Side-chain swaps in a nanobody against a Pseudonocardiaceae STAS domain protein

The target is a STAS domain-containing protein from Pseudonocardiaceae, possibly just one domain of it: MTVQVRSVTAADGVVISVSGAIGDREAALLSRCLHAQLESEPALLVVDLSRVPSCDHTGRHVLGLVRERAEATGTELRLADLGHPDAREWLTEAGLL

The starting binder is a nanobody (VHH): QVQLAESGGGLVQAGGSLRLSCAASGRTSSIEWLGWFRQAPGKERDFVAGIDVKSGNTYYADSVKGRFTITRDNYKNTLYLQMDSLKPEDTAVYYCKGRYYDDDLRRNKIVWGQGTLVTVSS

The site centres on the end of a target helix (E68, E71, A72, T73), the turn after it (G74, T75) and the next strand (E76, R78). Target E41, A43, L44 and A10 to D12 lie alongside, completing a patch of small side chains ringed by acidic ones. Numbering is sequential along each chain and follows no antibody scheme. Nothing here has been tested at the bench: all structures and effects on binding are computed. Each trial alters the best design so far, the incumbent, and is compared with it. Swaps are always in the binder.

Trial 1 makes K109→S in CDR3, which is predicted to be harmless but no real gain. The lysine only brushes target D12 and A43, and serine keeps a glancing contact with A43, while binder R99 stops resting against target G74. The charge at 109 seems to contribute little. The starting design remains the incumbent.

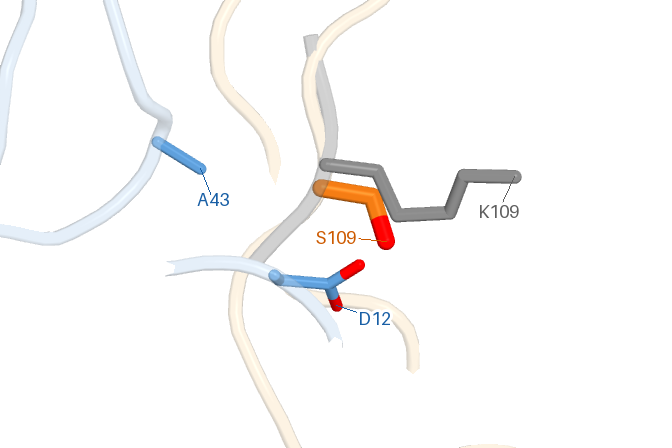
K109→S near target D12 and A43, with the old side chain gray, the new one orange and target residues blue. Dashes in these pictures mark polar contacts in a single prediction; a bond that most other predictions lack is treated as absent in the text.

Trial 2, R99→G in CDR3, ranks lower. The arginine lies against target A43, G74 and E76 and hydrogen-bonds to the G74 backbone. Glycine has no side chain for either job, and the variant cannot be placed reliably on the target. It is dropped.

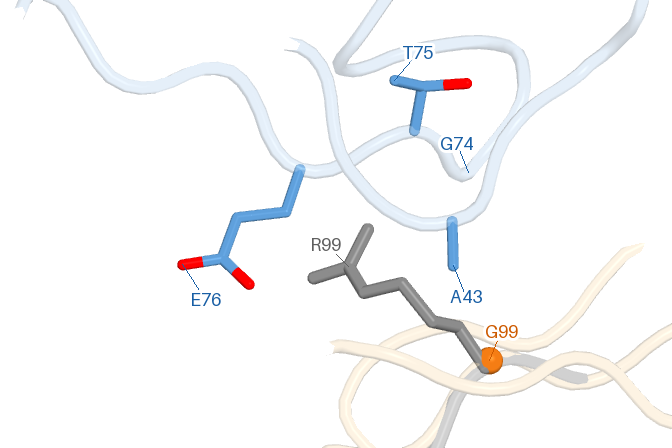
R99→G overlaid on the earlier pose, with target A43, G74, T75 and E76.

Trial 3 tries R99→Q, and the modelled interaction gets weaker. Glutamine can donate hydrogen bonds, but it is shorter and neutral, so it may miss the target G74 backbone and be a poorer partner for acidic E76. With no dependable structure, that is an inference. Arginine stays.

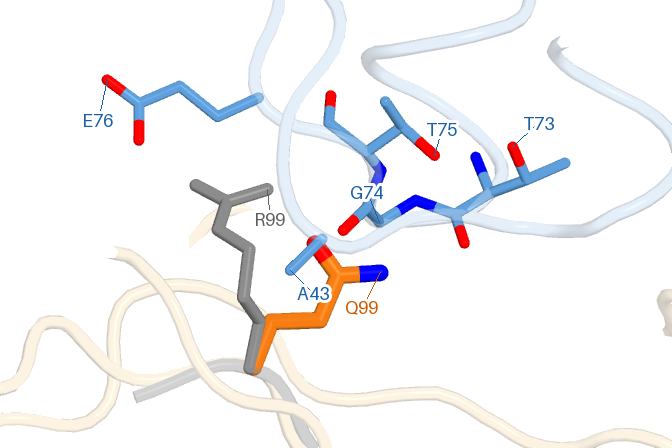
R99→Q overlaid on the earlier pose, with target A43 and T73 to E76.

Trial 4 combines W33→Y in CDR1 with D103→S in CDR3, and the pair is predicted to be helpful. Like tryptophan, tyrosine covers target A72, T73 and G74 and hydrogen-bonds to the A72 backbone, though it lacks the bond to the E71 backbone. Binder F37 also loses touch with target E41, and binder R99 with target G74. Position 103 has no lasting contact before or after, so the contacts do not explain the gain. A smaller ring may fit better, or shedding a negative charge may suit this acidic site, but the trial cannot separate the two. Both swaps enter the incumbent.

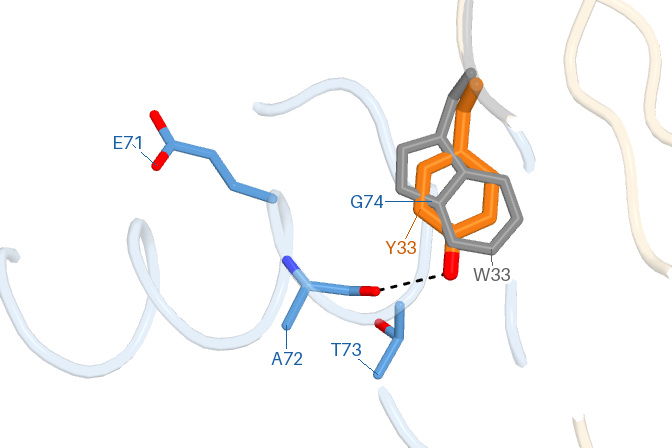
W33→Y beside target E71, A72, T73 and G74.

Trial 5 is K109→V, which ranks higher and is carried forward. Valine gives up the lysine's faint contacts with target D12 and A43 and makes no persistent ones itself. Elsewhere, binder D52 settles against target E71 despite their like charges, binder W112 leaves target E41, and binder E32 is no longer close to the similarly negative target E76. The benefit looks indirect. Since serine made no difference in the earlier background, valine's branched shape may be steadying CDR3.

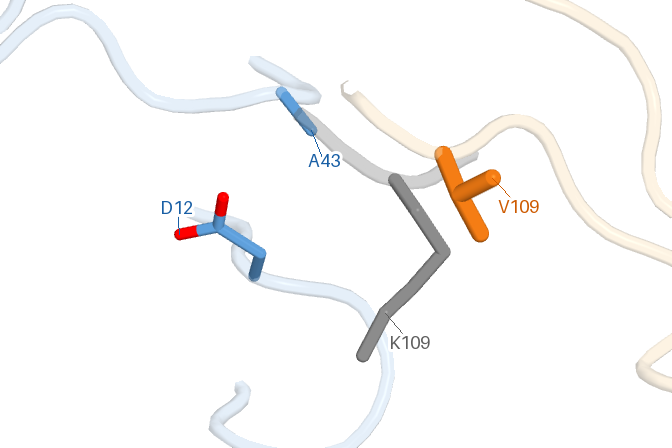
K109→V near target D12 and A43.

Trial 6 pairs D52→V in CDR2 with R99→F and is predicted to destabilize the complex severely. Valine removes a negative charge beside target E71, but phenylalanine cannot reproduce arginine's hydrogen bond to the target G74 backbone or its positive charge beside E76. No convincing arrangement emerges, and neither swap is kept. Earlier results make position 99 a suspect, though either swap could contribute.

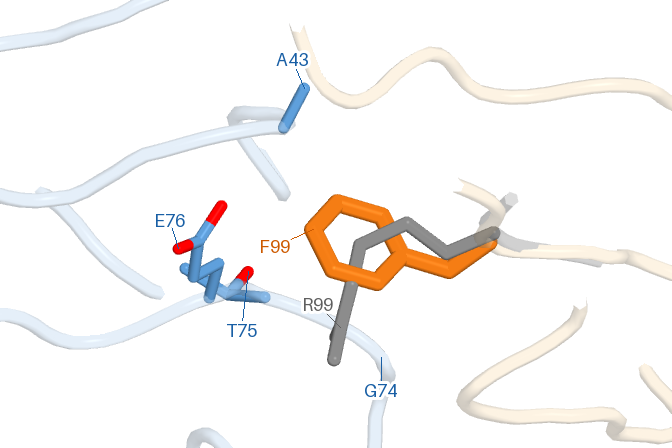
R99→F overlaid on the earlier pose, with target A43, G74, T75 and E76.

In trial 7, Y59→V in CDR2 ranks far lower. This tyrosine lies against target E71 and A72 and hydrogen-bonds to E71. Valine has no hydroxyl and is probably too short to cover the helix in the same way. The variant's placement is uncertain, and the incumbent stands.

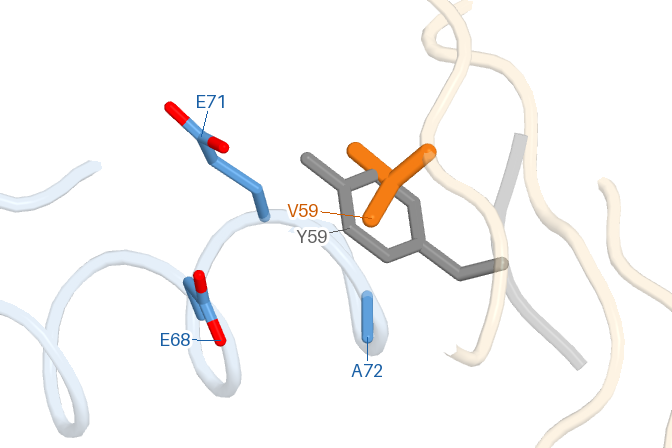
Y59→V beside target E68, E71 and A72.

Trial 8 makes Y33→Q, and the modelled interaction gets much weaker. Glutamine could in principle replace the hydrogen bond to the target A72 backbone, but it has no broad ring to lay over A72, T73 and G74. The variant finds no clear seat and is discarded, which suggests that the flat aromatic surface matters.

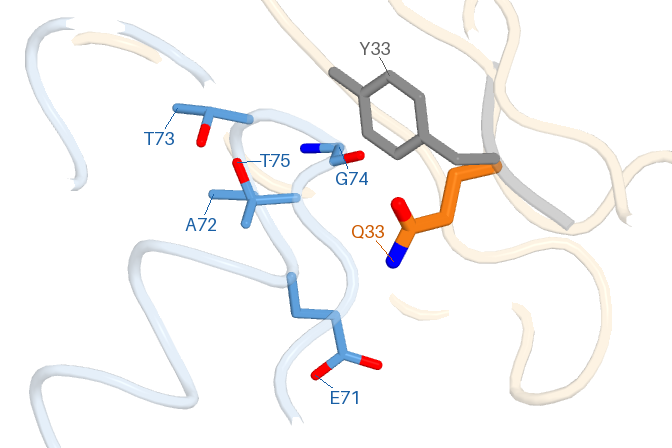
Y33→Q overlaid on the earlier pose, with target E71 to T75.

Trial 9 brings K97→Y and R99→M together in CDR3, a combination predicted to be very harmful. The lysine hydrogen-bonds to the backbone of target T73, and the arginine to that of G74. Helix ends like this tend to expose carbonyl oxygens that welcome positively charged donors, and both replacements are neutral. The new contacts cannot be trusted, nor the blame divided, and both swaps are dropped.

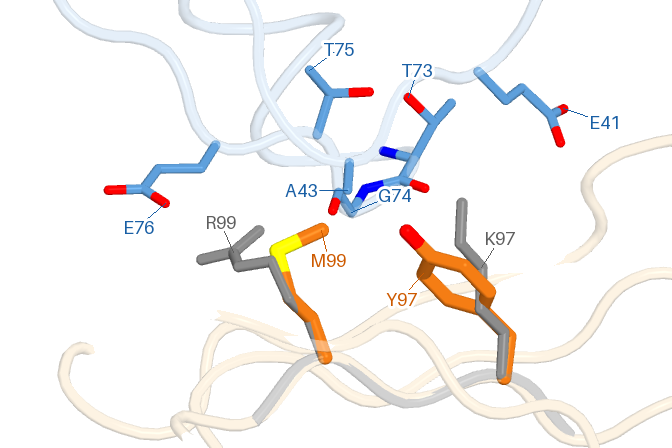
K97→Y and R99→M overlaid on the earlier pose, with target E41, A43 and T73 to E76.

Trial 10, R99→K, ranks far below the incumbent. Lysine keeps the positive charge, yet the complex is left poorly defined. Arginine's longer reach and flat guanidinium group probably let it bond to the target G74 backbone while leaning on E76, which a lone amine may not manage. Charge alone seems insufficient, and R99 is retained.

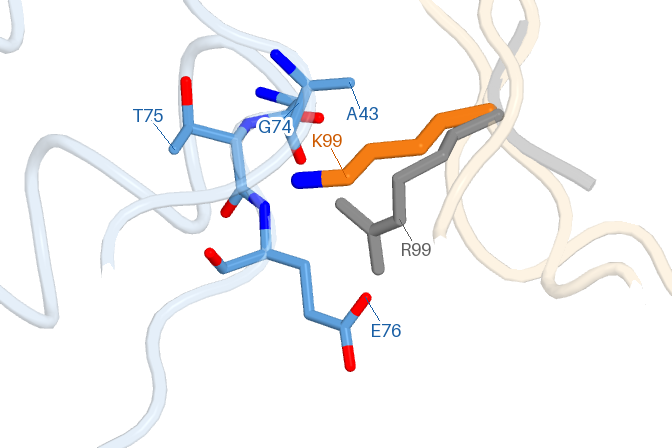
R99→K overlaid on the earlier pose, with target A43, G74, T75 and E76.

Trial 11 tests D52→R, which is predicted to destabilize the complex greatly. The aspartate touches target E71, so reversing its charge could in principle turn repulsion into a salt bridge. Instead no credible binding geometry appears, and the swap is rejected. Arginine may simply be too large for the space.

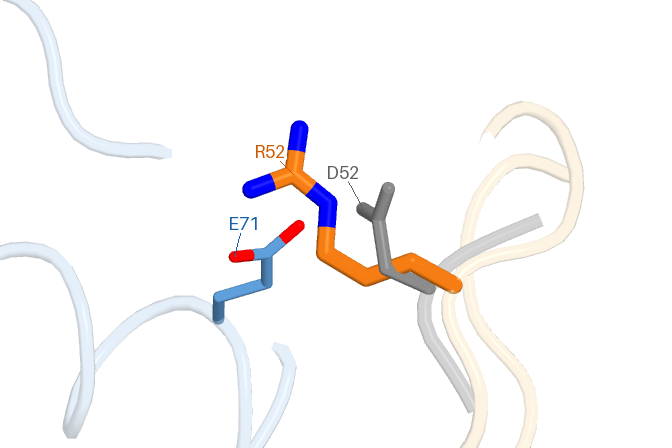
D52→R overlaid on the earlier pose, with target E71.

With Y33→T and Y59→H in trial 12, the modelled interaction gets far weaker. Threonine removes the ring over target A72 to G74, and histidine may fall short of tyrosine's hydrogen bond to target E71. Either loss could explain why the binder has no well-defined position. The incumbent keeps both tyrosines.

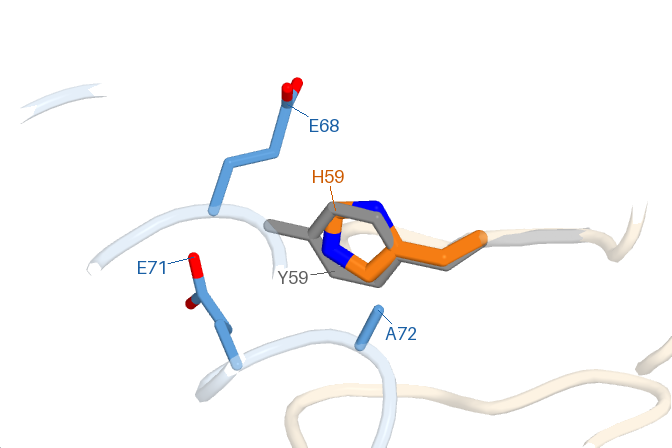
Y59→H overlaid on the earlier pose, with target E68, E71 and A72.

Trial 13 tries D52→Y, predicted to be strongly harmful. Tyrosine removes the like charge beside target E71, but the variant cannot be positioned with any assurance. A neutral large residue and a positive one both fare badly, which points to crowding or to a role for aspartate in shaping CDR2. D52 stays.

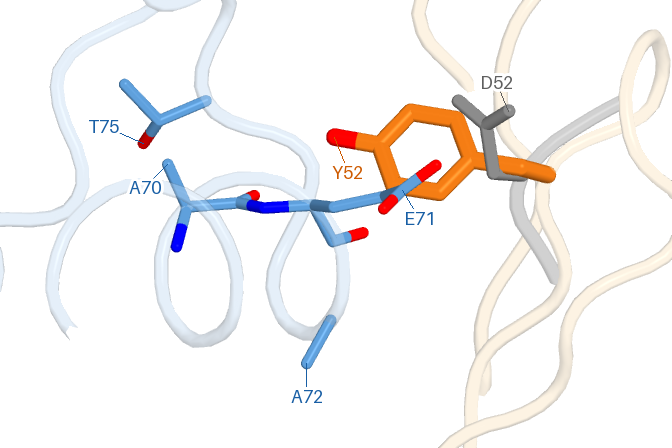
D52→Y overlaid on the earlier pose, with target A70, E71, A72 and T75.

Trial 14 makes the reversion Y33→W and ranks lower. Tryptophan again covers target A72 to G74 and adds back the hydrogen bond to the E71 backbone, while binder D52 stops nestling against target E71. The larger ring may disturb its neighbours. This isolates position 33: in the present background tyrosine is preferred despite forgoing that bond, so it remains.

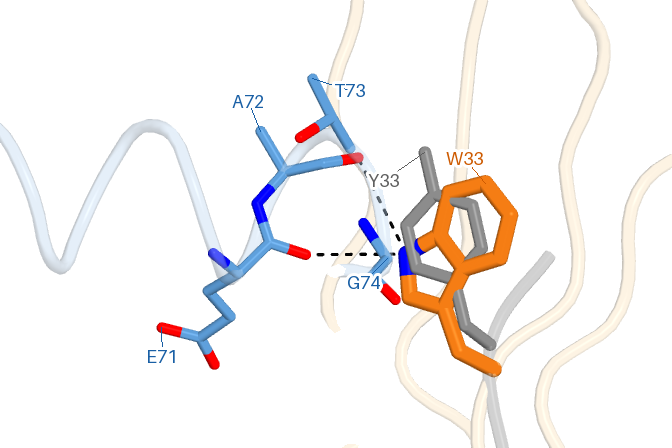
Y33→W beside target E71, A72, T73 and G74.

Trial 15, Y59→E, is predicted to destabilize the complex badly. It removes the ring from target E71 and A72 and puts a negative charge where a hydroxyl bonded to E71, with target E68 also nearby. Lost packing and repulsion are both plausible, although the structure is too uncertain to show either. The swap is set aside.

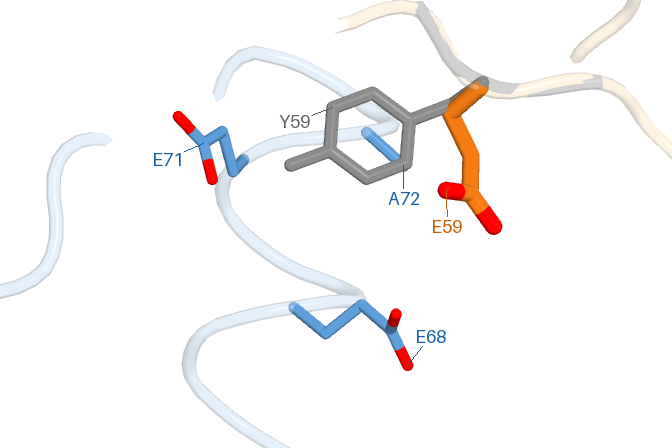
Y59→E beside target E68, E71 and A72.

Trial 16 combines N57→I and Y59→M in CDR2 and ranks much lower. The asparagine only grazes target E71, whereas the tyrosine supplies a ring and a hydrogen bond that methionine cannot match. The variant has no reliable fit and is not kept. This agrees with the other swaps at 59, but isoleucine may share the blame.

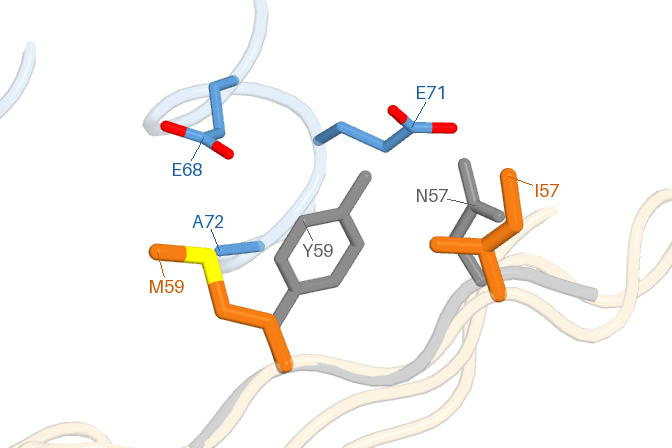
N57→I and Y59→M overlaid on the earlier pose, with target E68, E71 and A72.

Trial 17 makes N108→L in CDR3, and the modelled interaction gets stronger. Asparagine's hydrogen bond to target E76 gives way to leucine lying against both L44 and E76. Binder R99 now forms a salt bridge with E76, although binder E32 comes near that same acid again. Leucine probably adds hydrophobic contact while freeing the carboxylate for arginine. The variant becomes the incumbent.

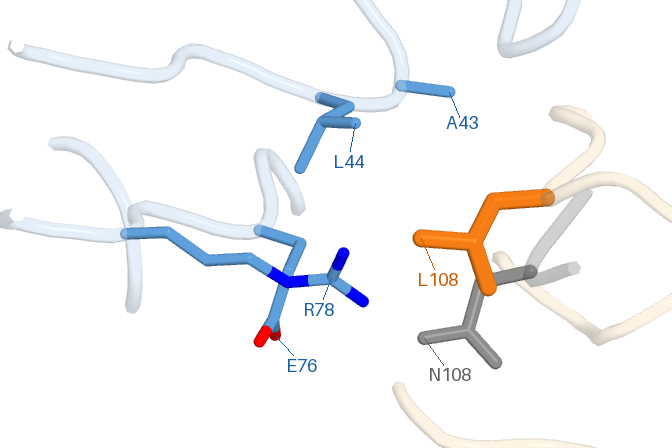
N108→L beside target A43, L44, E76 and R78.

That design is the best overall, carrying W33→Y, D103→S, N108→L and K109→V. It ranks far higher than the start, with moderate confidence in its predicted interface. Its sequence is: QVQLAESGGGLVQAGGSLRLSCAASGRTSSIEYLGWFRQAPGKERDFVAGIDVKSGNTYYADSVKGRFTITRDNYKNTLYLQMDSLKPEDTAVYYCKGRYYDSDLRRLVIVWGQGTLVTVSS

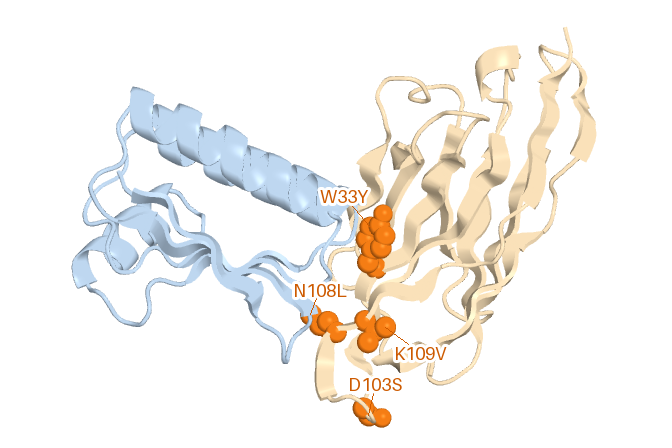
The whole final complex, with the target pale blue, the binder pale orange and side chains that differ from the start as orange spheres.

Against this target, the predictions favor aromatic rings over the helix end and positive hydrogen-bond donors at its backbone. Binder Y33 covers target A72 to G74, while binder Y59 spans target E68, E71 and A72 and bonds to E71. Binder K97 links the target T73 backbone with E41, though it is never swapped alone. Position 99 appears to need arginine specifically, linking the target G74 backbone with E76. Around this core, binder F37, F47, R107 and I110 add packing that no trial tests. Leucine is favored at 108, facing target L44, and valine at 109, apparently for indirect reasons.

The predictions disfavor replacing either tyrosine with a smaller or more flexible residue, exchanging R99 even for lysine, and putting a bulky side chain at binder position 52, however awkward its aspartate looks beside target E71.